Researcher: The target is an AmiR N-terminal domain-containing protein from Alphaproteobacteria.

Target sequence: MSARRRRPLAEWHAVVLHRPHPAADALVRQLERLRITTRLVWPELTAAEASADVVFFDADMGYDGQFPWPAGHAPMPLVALIGSEAPGRVEWALAQGSDAHLLKPIGSAGVYSAILIAAHGFAARSPRPRRSAIWKAGCVAVRTWFAPWST

Starting minibinder: SLDELGRKLRRKAQRLMFKVVYGVLDDDEEFNGDEDELNSLADDYQDSMEKSVKDYAKENGYSRKEIRRYVRIFRRRFRKFRRFLKKLVKQ

Predicted complex (target, then binder):
């Protein structure tokens, strides 16, 4: 497969799927320092967020069926946020197909590396980059077509 | 609320779109991309989403006339989405 040039990270949109929490705020600050446009959402991705270039998700409070895709088939790089030592949360995050992880509390170290690791792992598991672009365009269209009725 | 209904409909649309774009059905079956399979899958999702519209309208005390209006709006929007999916299958 041809090596495709990855878009500059400053053009990326990131989603942080996490309840409001100091750990999520810290991650958002680090992403903003990298000039990555970031949204904090919970408990589910909307149509617009499902087109993100990278998703950071809370493994501690994550649940089956939270994503619109089957486990292991995320159409973008996926980074797990792990703080709980509860048995099975790490295994659950791996089962969702996380491409990288970050331990809470989130500091300045590791965020950029986690993005690069996740992007690399995603490229290895997704040999069809054209489908990812089509998916993103479709997510934008779905938001328009199924907007609230009252407007 | 209408926002909640909209969110639910968009989520179901995303799941259908994922299956068409990436060719992955439930239980790891492959979507082969022919028009009959697309129509069958889209019909199932349209029925499920229509039920969500009707359930919302009933729970909120809408008249039969209003329910028919909302279903008509939904069907028009779903028709646009189905056309989009057909273009993807042709590519």
């Amino acid at each position: 497969m041809s090596a495709r040039r990855r878009r500059p990270l400053a053009e990326w949109h990131a989603v942080v799927l996490h309840r409001p929490h100091p750990a999520a705020d810290a991650l958002v600050r680090q992403l903003e320092r990298l000039r990555i446009t970031t949204r904090l959402v919970w408990p589910e991705l909307t149509a617009a967020e499902a087109s993100a270039d990278v998703v950071f998700f809370d493994a501690d409070m994550g649940y089956d069926g939270q994503f619109p895709w089957p486990a292991g088939h995320a159409p973008m790089p996926l980074v797990a946020l792990i703080g709980s030592e509860a048995p099975g949360r790490v295994e659950w995050a791996l089962a969702q197909g996380s491409d990288a992880h970050l331990l809470k509390p989130i500091g300045s170290a590791g965020v950029y590396s986690a993005i690069l690791i996740a992007a690399h792992g995603f490229a290895a598991r997704s040999p069809r980059p054209r489908r990812s672009a089509i998916w993103k365009a479709g997510c934008v269209a779905v938001r328009t077509w199924f907007a609230p009725w009252s407007t | 609320s209408l926002d909640e209904l909209g969110r639910k409909l968009r989520r179901k649309a995303q799941r259908l779109m994922f299956k068409v774009v990436y060719g992955v059905l439930d239980d790891d079956e492959e979507f082969n991309g022919d028009e009959d399979e697309l129509n069958s899958l889209a019909d199932d999702y349209q029925d499920s989403m229509e039920k969500s519209v009707k359930d919302y309208a009933k729970e909120n005390g809408y008249s039969r006339k209003e329910i028919r209006r909302y279903v008509r709006i939904f069907r028009r929007r779903f028709r646009k989405f189905r056309r989009f999916l057909k273009k993807l299958v042709k590519q």

Modeller: Every structure and outcome here is computed, and none has been confirmed by experiment.

Researcher: How does the binder mutant M17S/F18D compare with the starting design, our incumbent?

Modeller: It is predicted to bind more weakly. In helix 1, M17 rests against target W135, G138, C139 and V142, and F18 against target W69, P70, H73, P75 and W135. The mutant cannot be placed reliably, but small polar side chains probably suit these largely nonpolar surfaces poorly.

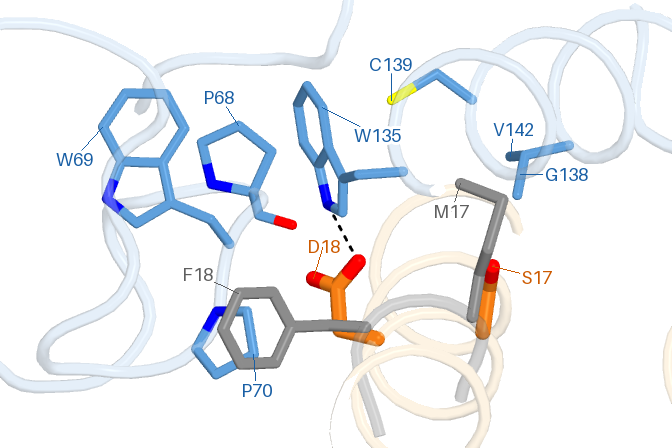
M17S/F18D near target W69, W135 and V142, with old side chains gray, new ones orange and target residues blue. Only one of the repeated predictions is pictured each time, with dashes for its possible hydrogen bonds; the discussion ignores those that don't recur across predictions.

Researcher: Does A13F/Q91M improve binding?

Modeller: No, predicted binding declines sharply. A13 in helix 1 meets target V142 and F146, while the terminal Q91 only grazes target R130 and I134. The new arrangement is uncertain. Phenylalanine may crowd a close fit, though neither swap is isolated.

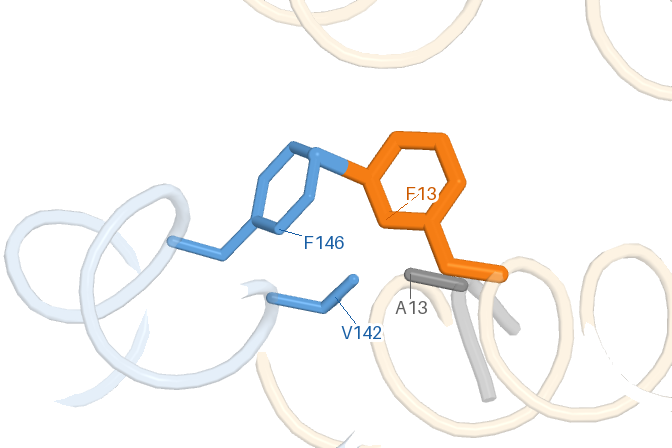
A13F beside target V142 and F146.

Researcher: What does F18P/Y22H do?

Modeller: Modelled binding becomes much weaker. Both original rings touch target P75 and W135, and Y22 also hydrogen bonds to the backbone of target S132. No dependable pose emerges. Proline removes a ring and lacks the amide hydrogen a helix uses, so it may disturb both packing and fold.

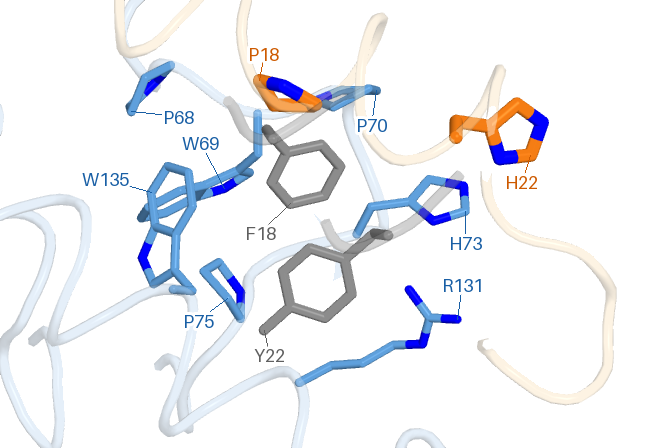
F18P/Y22H laid onto the incumbent's pose, near target W69, P75, R131 and W135.

Researcher: How does L9M/Y22W compare?

Modeller: It is expected to bind more weakly than the incumbent. L9 in helix 1 leans on target W149, and Y22 sits among target P75, R131 and W135. The new contacts are unresolved, but flexible methionine or bulkier tryptophan could fit less neatly.

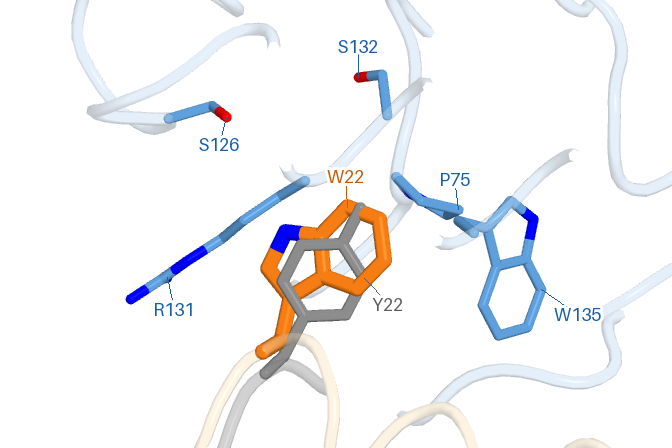
Y22W near target P75, R131, S132 and W135.

Researcher: Is R11L/F81Y an improvement?

Modeller: No, predicted binding is on a par, so the incumbent stays. R11 in helix 1 forms a salt bridge with target E44 and hydrogen bonds to the target backbone at G65, Q66 and F67. Leucine keeps only a contact with target P68. In helix 3, Y81 meets target V142, W145 and F146, as F81 does. The arginine's polar bonds seem dispensable, unless the tyrosine compensates.

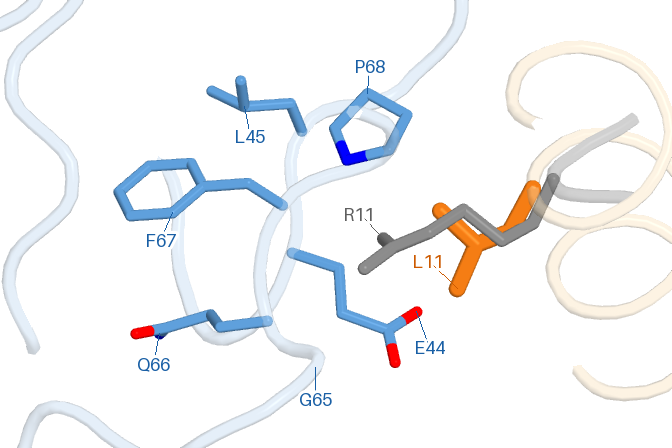
R11L near target E44, G65, Q66, F67 and P68.

Researcher: What follows from F18I/F81Y?

Modeller: Computed binding becomes much weaker, with no trustworthy placement. Since F81Y is tolerated alongside R11L, suspicion falls on F18I. Isoleucine is hydrophobic, but probably cannot replace a flat ring among the target's prolines and aromatics.

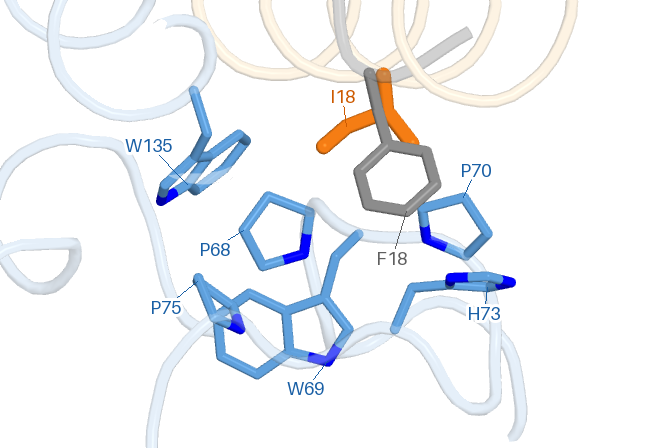
F18I among target W69, P70, H73, P75 and W135.

Researcher: How does R7L/F18L fare?

Modeller: It is predicted to bind far more weakly than the incumbent. In helix 1, R7L removes the charge that pairs with target E44, and F18L removes the ring beside target W69 and W135. Where the leucines settle is unclear, but this again suggests that position 18 needs more than hydrophobicity.

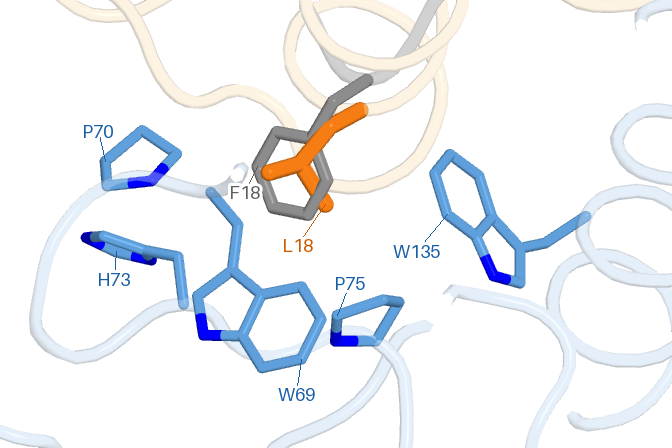
F18L among target W69, P70, H73, P75 and W135.

Researcher: Does V21E/V24Y help?

Modeller: No, modelled binding declines. V21 in helix 1 touches target R131 and I134, with a backbone hydrogen bond to the former, and V24 in strand 1 touches target H73. Glutamate might seem a natural partner for that arginine, but no reliable pose supports a salt bridge. Lost nonpolar packing or added bulk could be responsible.

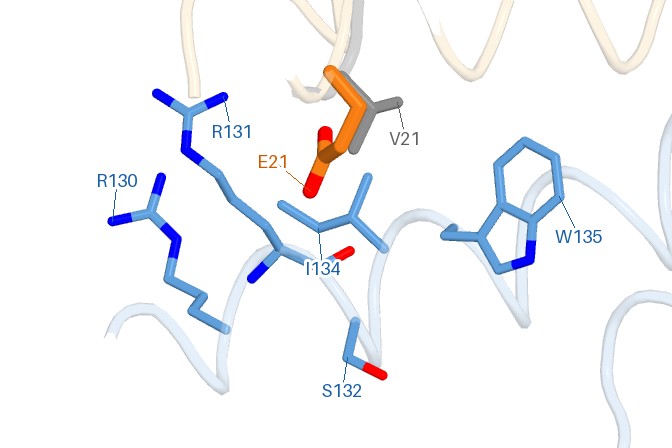
V21E laid onto the incumbent's pose, near target R131, I134 and W135.

Researcher: What is the effect of Y70W/F81K?

Modeller: Predicted binding becomes weaker. In helix 3, Y70 contacts target W149, and F81 covers target V142, W145 and F146. The mutant's geometry is uncertain. Burying lysine's charge there may be costly, though the larger ring at 70 could contribute.

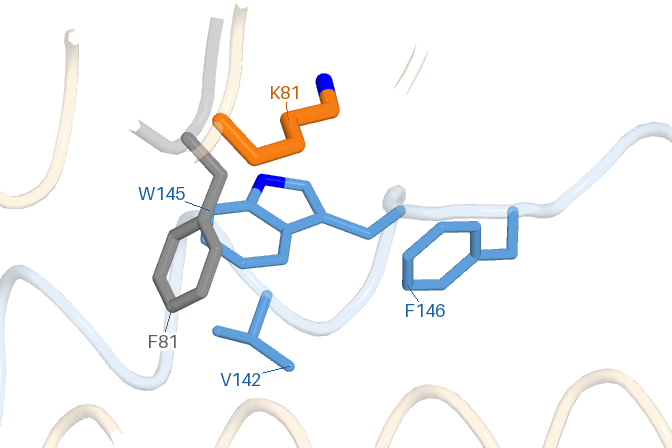
F81K beside target V142, W145 and F146.

Researcher: How does V20D/R77Y compare?

Modeller: It is expected to bind far more weakly than the incumbent. V20 in helix 1 only brushes target R131. R77 in helix 3 lies against target W145 and F146 and hydrogen bonds to the target backbone at W145 and A147. Without a credible new pose, the contacts cannot say which swap hurts.

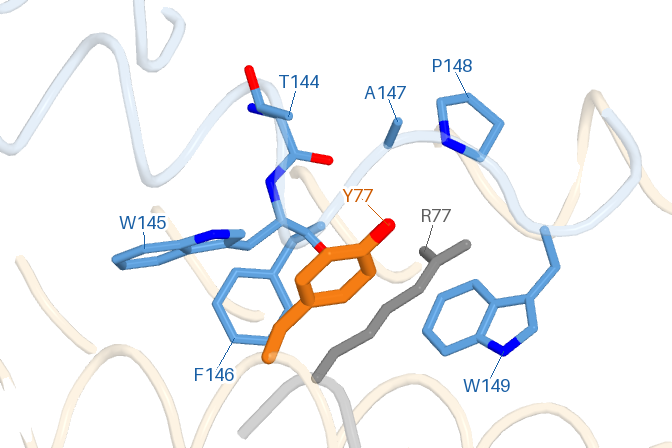
R77Y laid onto the incumbent's pose, near target W145, F146, A147 and W149.

Researcher: Does A13L/Y22P improve binding?

Modeller: No, computed binding falls steeply, and the placement is unresolved. Leucine may crowd target V142 and F146, while proline removes the ring facing target P75 and W135 and could distort helix 1.

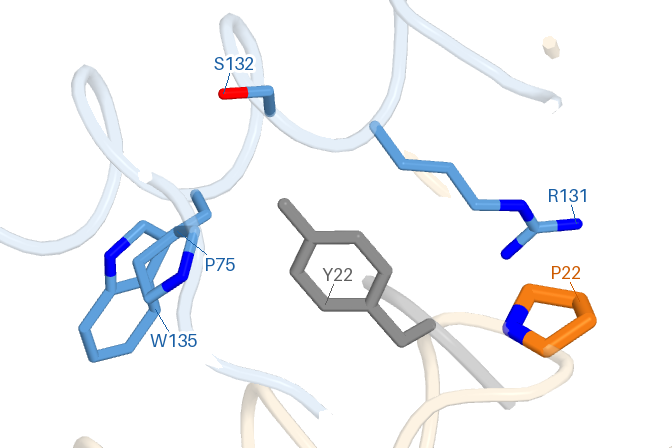
Y22P near target P75, R131, S132 and W135.

Researcher: What consequence does R7N/L9I have?

Modeller: Essentially none is predicted, and neither swap is kept. N7 gives up the salt bridge to target E44 and just skims target T46. I9 retains target W149 and adds F146. That bridge looks expendable, which points to F18L as the likelier problem in R7L/F18L.

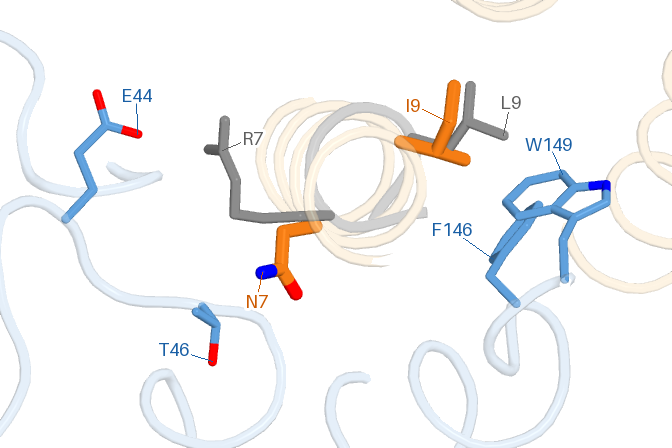
R7N/L9I with target E44, T46, F146 and W149.

Researcher: How does R11F/F81M fare?

Modeller: It is predicted to bind far more tightly and becomes the incumbent. F11 trades arginine's polar bonds for packing against target Q66, F67 and P68. M81 keeps target W145 and F146 but loses V142. Binder M17 shifts from target C139 and V142 to W145, and binder Y22 loses its hydrogen bond. A ring may cover the target loop better than leucine at 11 does, but the accompanying swaps differ, so the gain belongs to the pair.

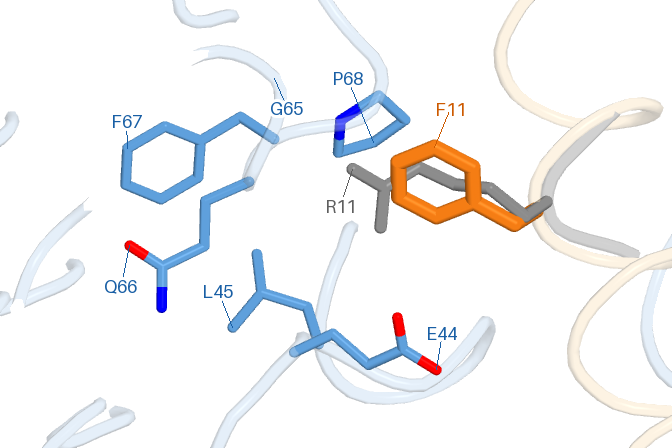
R11F near target E44, Q66, F67 and P68.

Researcher: Does adding L9M/V24F help?

Modeller: No, modelled binding declines greatly. L9 contacts target W149 and V24 contacts target H73, but their replacements cannot be located reliably. Both L9M and an aromatic at 24 appear in earlier losing pairs, so either could be at fault.

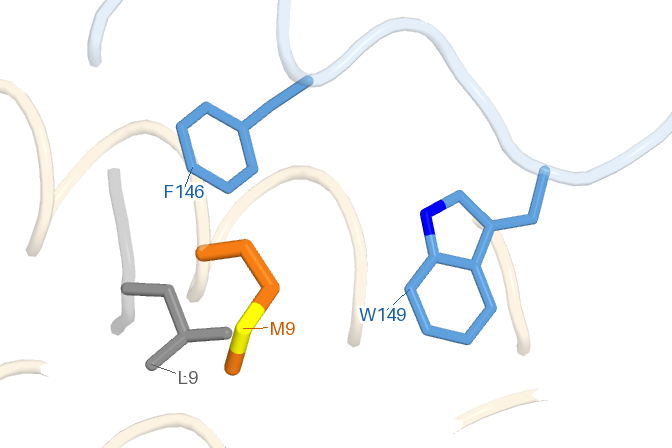
L9M beside target F146 and W149.

Researcher: What does Q14L/R77D do?

Modeller: Predicted binding becomes much stronger, and both swaps are carried forward. In helix 1, Q14 touches only target A47, whereas L14 also reaches A50, P68, W135, C139 and V142, plausibly filling a nonpolar hollow between the target's loops and helix. D77 keeps target F146, gives up W145 and the A147 backbone bond, and hydrogen bonds to target W149. Binder D3 also gains hydrogen bonds to target T151. Either swap, or both, may drive the gain.

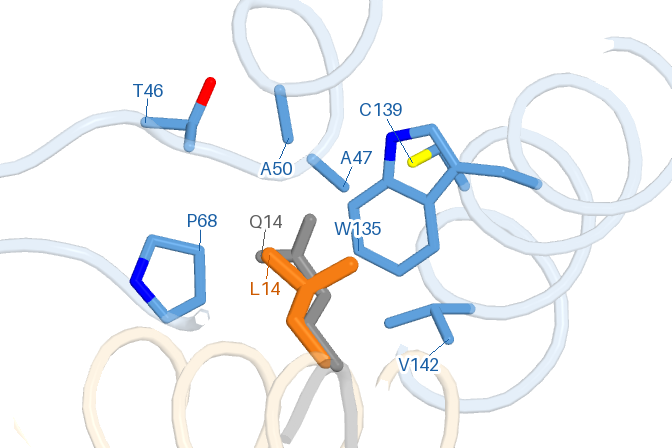
Q14L among target A47, A50, P68, W135, C139 and V142.

Researcher: How does V21I/D26P compare with this incumbent?

Modeller: It is expected to bind far more weakly. V21 nestles against target I134 and W135, while D26 in strand 1 scarcely reaches target P70. The new pose is uncertain. Isoleucine may overfill the site, or proline may disrupt the strand.

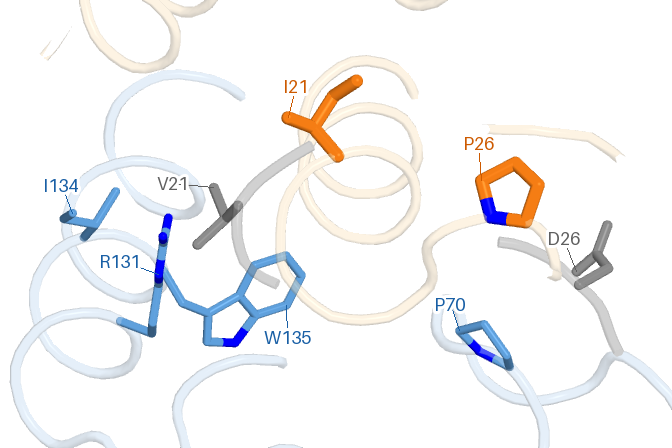
V21I/D26P laid onto the incumbent's pose, near target P70, R131, I134 and W135.

Researcher: Which design is best overall?

Modeller: The one carrying R11F/Q14L/R77D/F81M, which has a confidently modelled interface and is predicted to bind far better than the start.

Final sequence: SLDELGRKLRFKALRLMFKVVYGVLDDDEEFNGDEDELNSLADDYQDSMEKSVKDYAKENGYSRKEIRRYVRIFRRDFRKMRRFLKKLVKQ

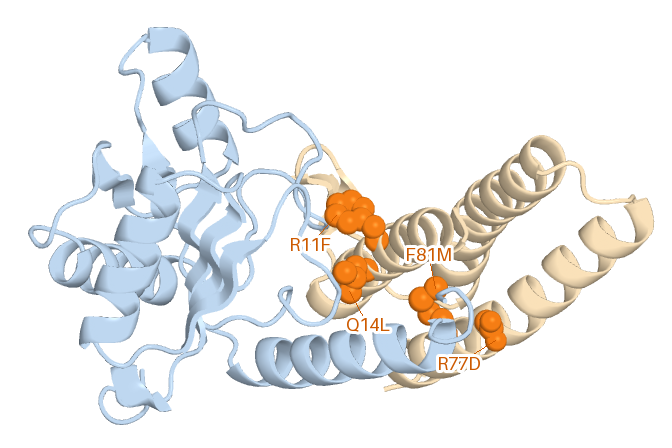
The final complex, with the target pale blue, the binder pale orange and the side chains of R11F/Q14L/R77D/F81M as orange spheres.

Researcher: What does this target want from a binder?

Modeller: The predictions favor well-fitted nonpolar packing along helix 1: an aromatic at 11 against target Q66 to P68, leucine at 14 between the target's loops and helix, and M17, F18 and Y22 around target W135. They favor keeping the binder's A13 small, its V21 and V24 compact, and a branched aliphatic at 9. On helix 3, they favor uncharged bulk such as methionine at 81 against target W145 and F146, and accept aspartate at 77 bonded to target W149. Salt bridges to target E44 appear optional.

They disfavor losing the ring at 18, placing charges at 20, 21 or 81, and introducing proline into helix 1 or strand 1. Because every swap comes paired, each single-position preference remains an inference.